# Tuning a minibinder against a DUF721 domain-containing protein

The target is a DUF721 domain-containing protein from an Acidimicrobiia bacterium, or possibly one domain of it: MGLDPIGDMLTPFLERLGLARPDTAARLGTEWAELAGEPWATDTRPAGLNSGELVVEVRSAATVSVLRYRTGELLERLDEALGEGTVEVIRLRVAREPF

The starting design is a 94-residue, four-helix minibinder: SPGSAAAIFRRRIAALAALQRYLDEDGRPLSDEERRERLRVADEDDTAQLARILELLVEIVRDERGDEAAARALEDYRGLMRQIEEERARQRRQ

The predicted pose of the binder on its target:
């Protein structure tokens, strides 16, 4: 027997919720430094991915000023690592709590 | 800090990782052979555990997108749980 019936039920539910696939979400959470590279690895963290919009938290406003012109590079890296269309736009936000 | 965007995202990743019993690393359904290997508790009904995980996902939708989105997710959750319960009942008859 090929497909797991419970898995078949779960996938459409997750898609209707607009959540990332479990593998993509796991990789973003555990492999951020490798996926994003420098300068993102040190001063940022992923904070949410919904319908192609990745929110990236940044340690400080000063760092945002440096990074805001480089989101195109980050998007290219994520396209390569995760597949085109997985992340369509990056939104930077200063973290509300230190990390 | 329970309400921060980063905390919500980490809860989402943890909840989705709990579904690896049913989905492969690419998010596709496991084959029956893979499922048996990963679900070594073959005689135990895990419907309550599935419900808890899926409820956590609904709450994550609420935290990320508000009450209206959560209400729709809750309706989807109820339908999904009915399907799961029907499938479990069918499996017991076989």
């Amino acid at each position: 027997m090929g497909l797991d019936p419970i898995g078949d039920m779960l996938t459409p539910f997750l898609e209707r919720l607009g959540l990332a696939r479990p593998d993509t979400a796991a990789r973003l959470g555990t492999e951020w430094a490798e996926l994003a590279g420098e300068p993102w690895a040190t001063d940022t963290r992923p904070a949410g991915l919904n319908s192609g919009e990745l929110v990236v938290e940044v340690r400080s406003a000063a760092t945002v000023s440096v990074l805001r012109y480089r989101t195109g590079e980050l998007l290219e890296r994520l396209d390569e690592a995760l597949g085109e269309g997985t992340v369509e736009v990056i939104r930077l936000r200063v973290a509300r709590e230190p990390f | 800090s329970p309400g921060s965007a980063a905390a919500i995202f980490r809860r989402r990743i943890a909840a989705l990782a709990a579904l690896q019993r049913y989905l492969d690393e690419d998010g596709r359904p496991l084959s029956d052979e893979e499922r048996r290997e990963r679900l070594r508790v073959a005689d135990e009904d895990d419907t309550a555990q599935l419900a808890r995980i899926l409820e956590l996902l609904v709450e994550i939708v609420r935290d990320e997108r508000g009450d209206e989105a959560a209400a729709r997710a809750l309706e989807d959750y109820r339908g999904l749980m009915r399907q799961i319960e029907e499938e479990r009942a069918r499996q017991r008859r076989q």

The site spans a helical stretch of the target rich in greasy side chains (I6, M9, L10, F13 and L17), a second helical patch around A25, and a strand running from R45 to N50. The binder's first helix lies against the strand and the A25 patch, while its third and fourth helices cover the greasy stretch.

Every structure and binding effect here is computed, and none is measured. Each candidate is built from the best design so far, the incumbent, and compared with it.

## 1. How would you describe the predicted impact of P29L and Q83R on binding?

Negative, most likely, so the starting design stays. Binder P29 sits in a loop against target G7 and D8, and Q83 in helix 4 rests on target M9. Leucine loosens the backbone where proline restricts it, and arginine brings charge beside a methionine. The candidate cannot be placed reliably on the target, so neither explanation can be checked.

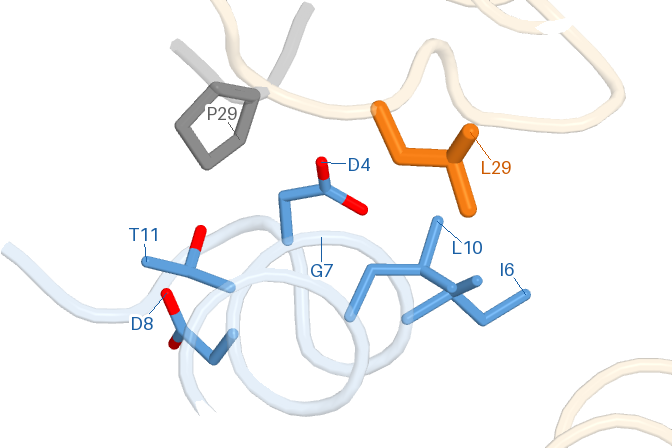
P29L near target G7 and D8, with the old side chain in gray, the new one in orange and target residues in blue. Only one of the repeated predictions is pictured each time, with dashes for its possible hydrogen bonds; the text follows the consensus of the predictions, so the two can differ.

## 2. Is the modelled effect of L16I and E25L on affinity positive, negative or null?

Negative, and both are dropped. Binder L16 in helix 1 leans on target L14, while loop residue E25 only grazes target D23. Isoleucine branches nearer the backbone than leucine and may fit the helix less well, but no dependable complex emerges to show it.

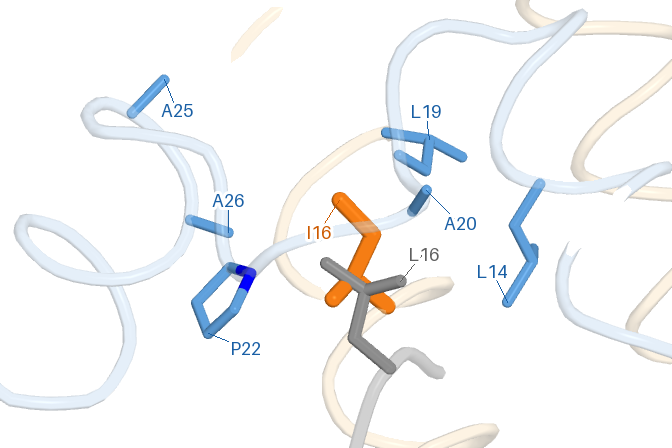
L16I among target L14, L19, A20 and A25.

## 3. What is the predicted binding outcome of R12Q and D76E?

Greatly improved binding, making this the new incumbent. In helix 4, binder D76 touches target F13 and forms a salt bridge with target R16. Glutamate, one carbon longer, keeps both interactions and also lies against target R16 and L17.

In helix 1, R12 contacts target L19 and hydrogen-bonds to the backbone of target L49, whereas glutamine merely brushes them. Binder F9 and L16 gain contacts, while P29, V61 and Y77 lose some. Glutamate's reach is a plausible benefit, but either change could be responsible.

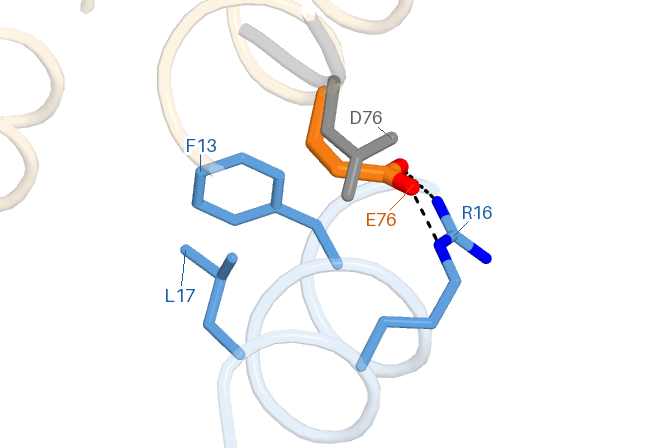
D76E beside target F13, R16 and L17.

## 4. Are F9I and Y22F predicted to help, hurt or be neutral?

They hurt badly, and the incumbent stands. Both are in helix 1: F9 spreads across the target strand from P46 to L49, and Y22 meets target I6 and L10. Isoleucine lacks the broad ring, and phenylalanine lacks tyrosine's hydroxyl. Poorer coverage of the strand is a reasonable guess, though the candidate has no trustworthy pose.

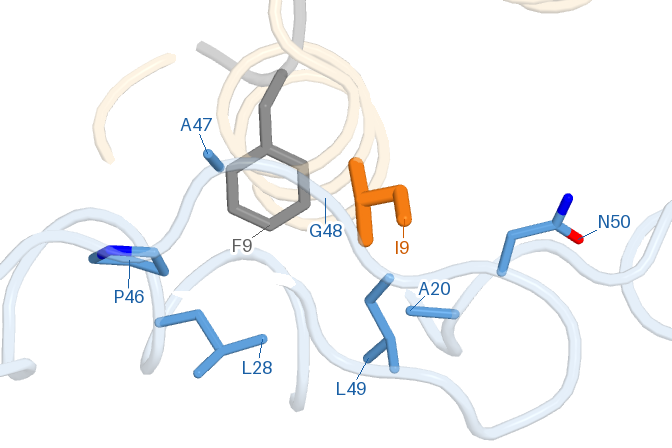
F9I overlaid on the earlier pose, near target L28 and P46 to N50.

## 5. What impact are R65Y and E76L expected to have on binding?

Strongly negative, most likely, so neither stays. Binder R65 in helix 3 hydrogen-bonds to target N50 and the backbone of target L17, while E76 pairs with target R16. Leucine cannot form that salt bridge, and tyrosine offers fewer hydrogen-bond donors than arginine. Either loss might explain why no convincing complex appears.

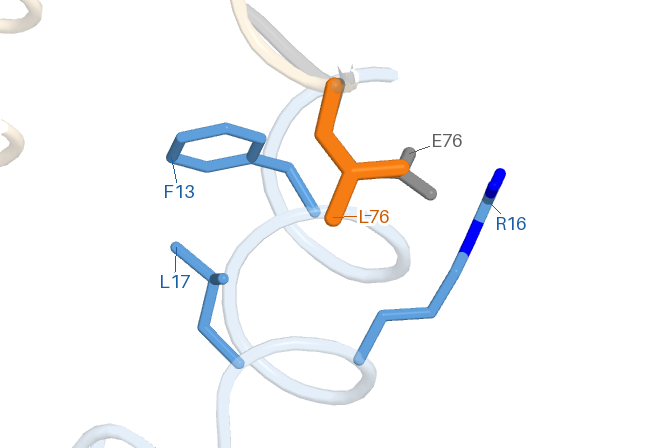
E76L next to target F13, R16 and L17.

## 6. Is the computed effect of L23D and R38S on affinity positive, negative or null?

Sharply negative, and the pair is discarded. Binder loop residue L23 touches target G7 and P22, whereas R38 in helix 2 has no lasting contact. Aspartate puts a charge at a nonpolar contact, which may be costly, though serine could also weaken the binder's helix. The candidate's placement is too uncertain to say.

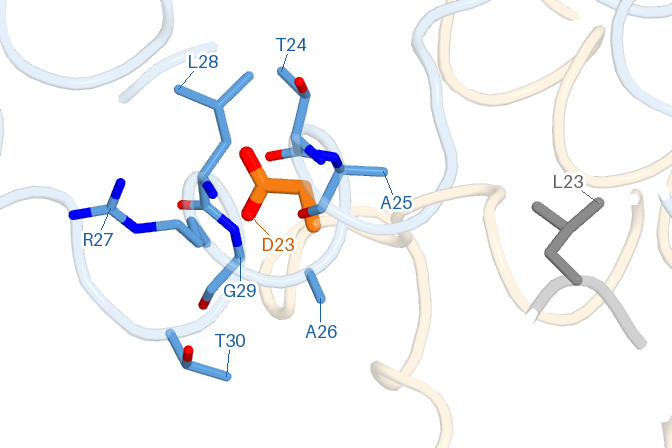
L23D overlaid on the earlier pose, with target T24 to T30.

## 7. How would you characterise predicted binding with I13T and P29L?

Improved, and both changes carry forward. In helix 1, threonine keeps isoleucine's contact with target A25 and adds target G29, small residues that may suit a compact neighbour. Binder P29 by now only skims target M1. Leucine instead settles against target I6 and L10 and makes a backbone-to-backbone hydrogen bond with target G7.

P29L also appears in the unsuccessful first candidate. Its partner and background both differ here, so its own contribution remains unknown.

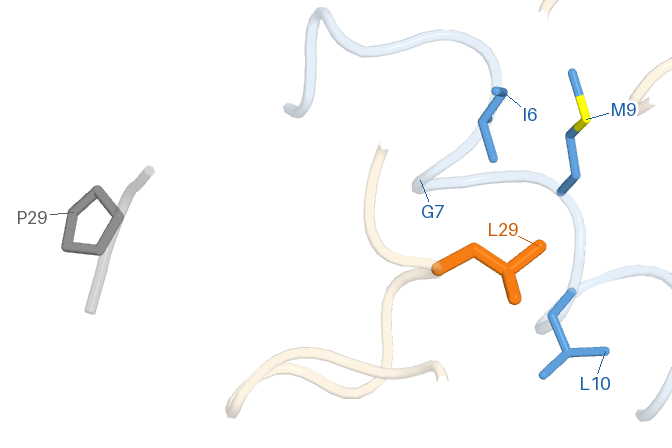
P29L with target I6, G7, M9 and L10.

## 8. Do T13E and R65L help, hurt or leave modelled binding alone?

They hurt a great deal, and the incumbent holds. Binder T13 sits by target A25 and G29, where a longer, charged glutamate may be hard to accommodate. Leucine's side chain cannot replace the hydrogen bonds from binder R65 to target L17 and N50. With no reliable structure for the candidate, both remain suspects.

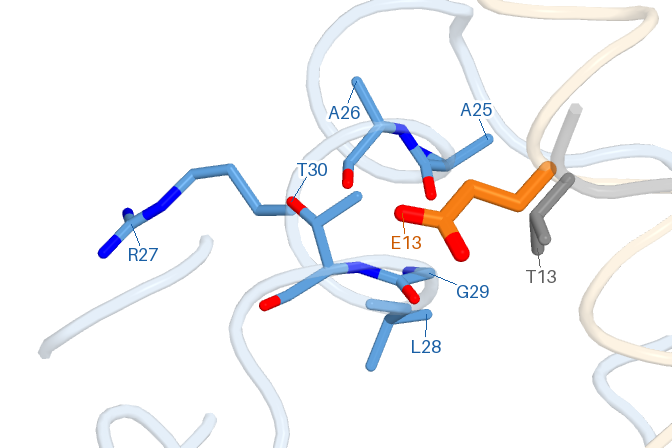
T13E overlaid on the earlier pose, near target A25, A26 and G29.

## 9. How would you describe the computed impact of L29Y and R40G on binding?

Positive, most likely, and this becomes the incumbent. Tyrosine lies against target G7 and L10, giving up leucine's contact with target I6 and its backbone hydrogen bond. A flat ring may suit the surface that glycine leaves open.

Binder loop position 40 has no steady contact before or after, although glycine could act through flexibility. Elsewhere, binder Q20 gains target D23 and A26, and binder L23 trades target L10 and P22 for D23, so the benefit may be spread out.

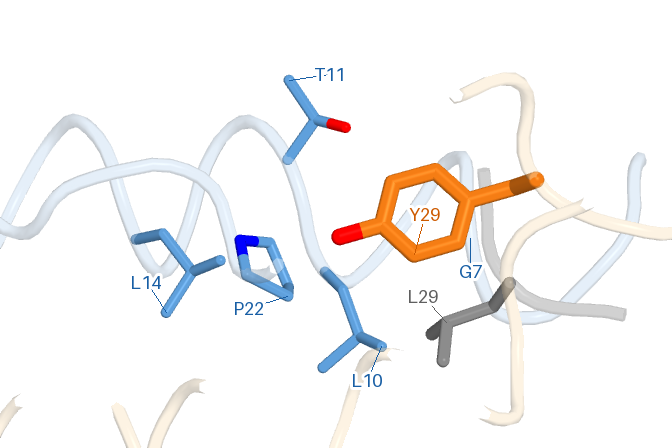
L29Y near target G7, L10 and T11.

## 10. Is the predicted effect of I84L and R90L on affinity positive, negative or null?

Roughly null, so neither is adopted. Both lie in helix 4. Position 84 switches from target I6 to M9, apparently exchanging one greasy contact for a comparable one. Position 90 makes no sustained contact as either arginine or leucine.

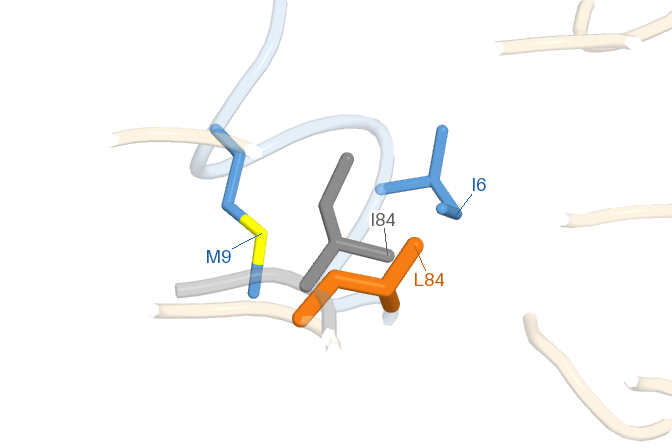
I84L beside target I6 and M9.

## 11. What binding outcome is expected from L16F and R65W?

Severely impaired binding, and both are rejected. Binder L16 fits against target L19 and A25, and R65 hydrogen-bonds to the backbone of target L17. Bulky rings could crowd the first spot and disrupt the second, but the model finds no clear arrangement for the complex.

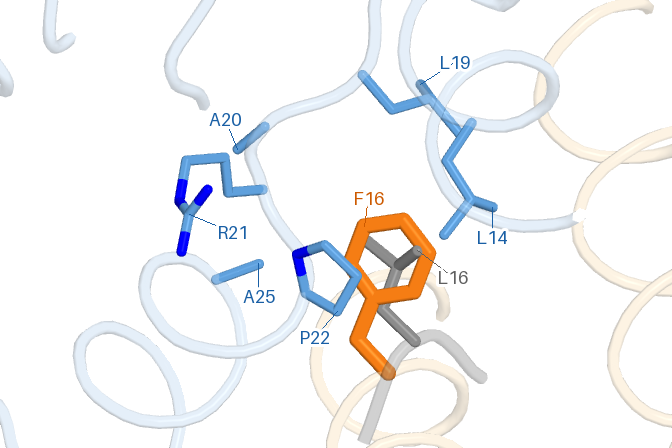
L16F among target L14, L19, P22 and A25.

## 12. How do E64L and A73V rate in the prediction: helpful, harmful or neutral?

Very harmful, leaving the incumbent in place. Binder E64 in helix 3 has no steady partner, and leucine only grazes target L19 and the strand. In helix 4, valine touches target L17 just as alanine does. The binder shifts, however, and its F9 loses target L49. Extra bulk at 73 might force that move, though the two changes cannot be separated.

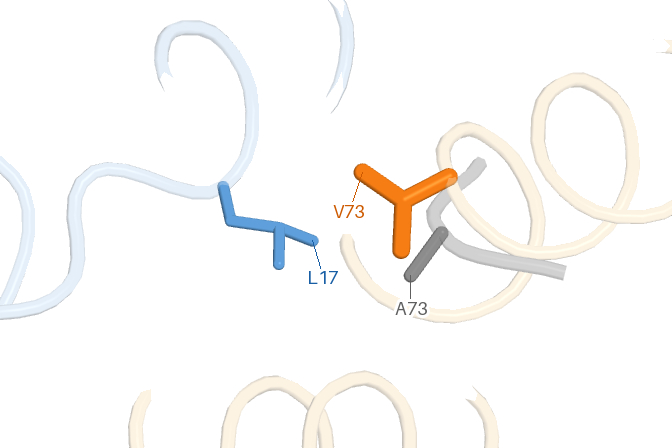
A73V next to target L17.

## 13. What is the modelled impact of A17R and E87K on binding?

Negligible, most likely, and neither is kept. Position 17 in helix 1 touches target A26 either way. In helix 4, lysine retains glutamate's contact with target M9, adds target L3 and I6, and hydrogen-bonds to the backbone of target D4. More contacts do not automatically make a better design.

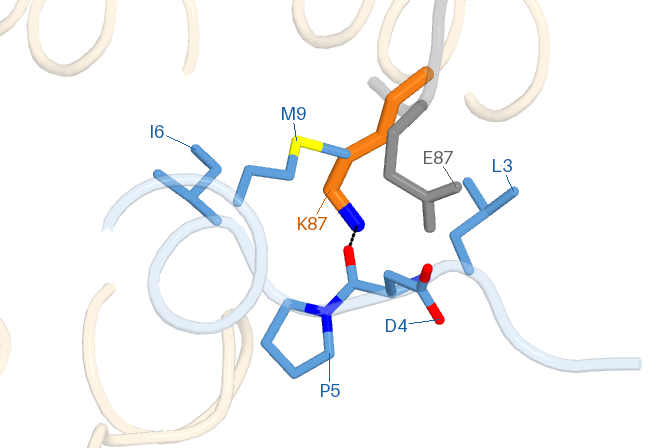
E87K with target L3, D4, I6 and M9.

## 14. Is the expected effect of L23A and R65K on affinity positive, negative or null?

Heavily negative, so both are dropped. Binder L23 rests on target D23, a contact alanine loses. Lysine preserves the charge at 65 but only brushes target L17 and N50, without arginine's hydrogen bond to the backbone. Charge alone may be insufficient there, although shortening position 23 could also explain the result.

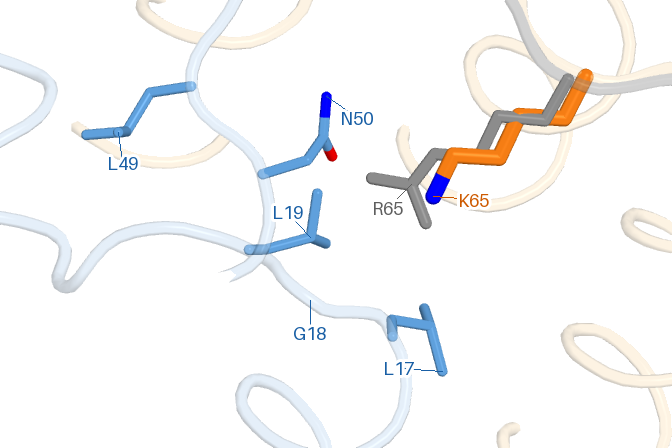
R65K near target L17, G18 and N50.

## 15. How would you characterise computed binding with A17V and S31Y?

Greatly impaired, and the incumbent remains. Valine keeps alanine's contact with target A26, and tyrosine gives loop position 31 a new contact with target D4. These local contacts do not explain the drop. Binder F9, T13 and L16 lose target L49, G29 and L19 respectively, suggesting that helix 1 sits less well.

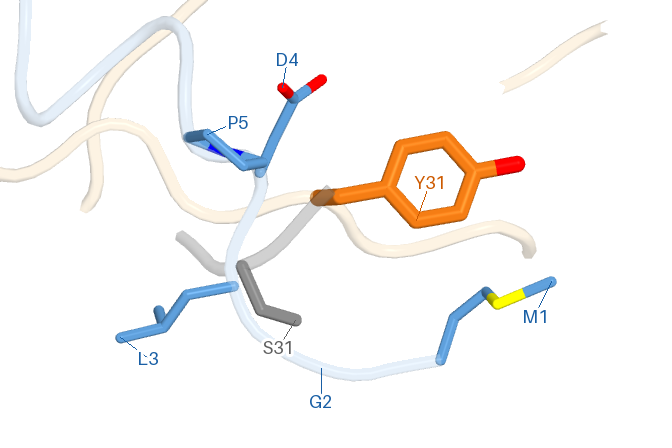
S31Y beside target M1 to P5.

## 16. Are F9R and Q20I expected to help, hurt or be neutral?

They hurt substantially, and neither carries forward. Binder F9 covers target L28 and P46 to L49. Arginine keeps only G48 of these, adding target V55 plus a salt bridge and a backbone hydrogen bond to target E53. Further along helix 1, isoleucine retains Q20's contacts with target D23 and A26 but loses P22. The new polar links may be a poor exchange for the ring's broad packing.

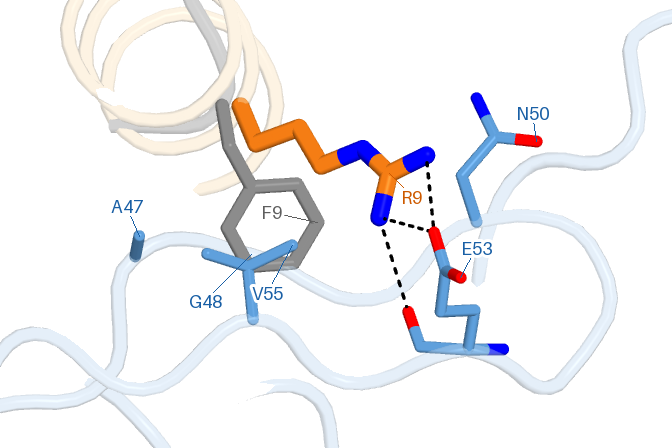
F9R among target G48, E53 and V55.

## What the target wants from a binder

The best design is candidate 9, predicted to be far better than the start. It carries R12Q, I13T, P29Y, R40G and D76E.

Its sequence is: SPGSAAAIFRRQTAALAALQRYLDEDGRYLSDEERRERLGVADEDDTAQLARILELLVEIVRDERGDEAAARALEEYRGLMRQIEEERARQRRQ

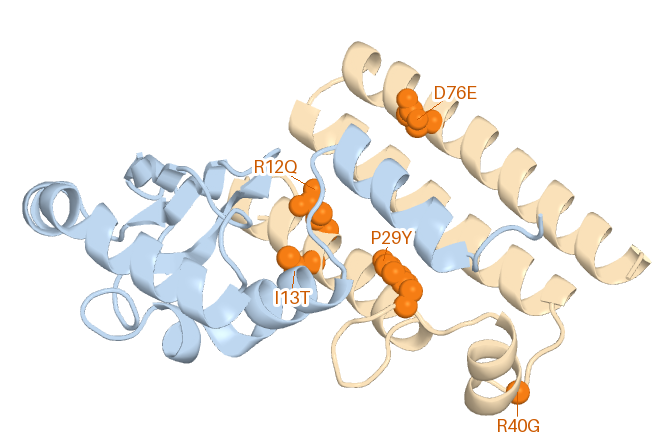
The final complex, with the target in pale blue, the binder in pale orange and side chains that differ from the start as orange spheres.

Because the changes come in pairs, preferences at single positions are inferences. Along binder helix 1, the predictions favor an aromatic F9 over the target strand, a compact T13 by target A25 and G29, and leucine at 16, with glutamine accepted at 12. In the following loop, they favor leucine at 23 and tyrosine at 29.

Around the target's greasy helix, they favor binder R65 for its hydrogen bond to the backbone of target L17, and binder E76 for combining packing with a salt bridge to target R16. Binder L54, A73, L80 and I84 supply nonpolar cover.

The predictions argue against replacing binder F9 or R65, reshaping L16, placing acids at 13 or 23, or removing the acid at 76. They also disfavor new contacts that come at the expense of helix 1's existing ones.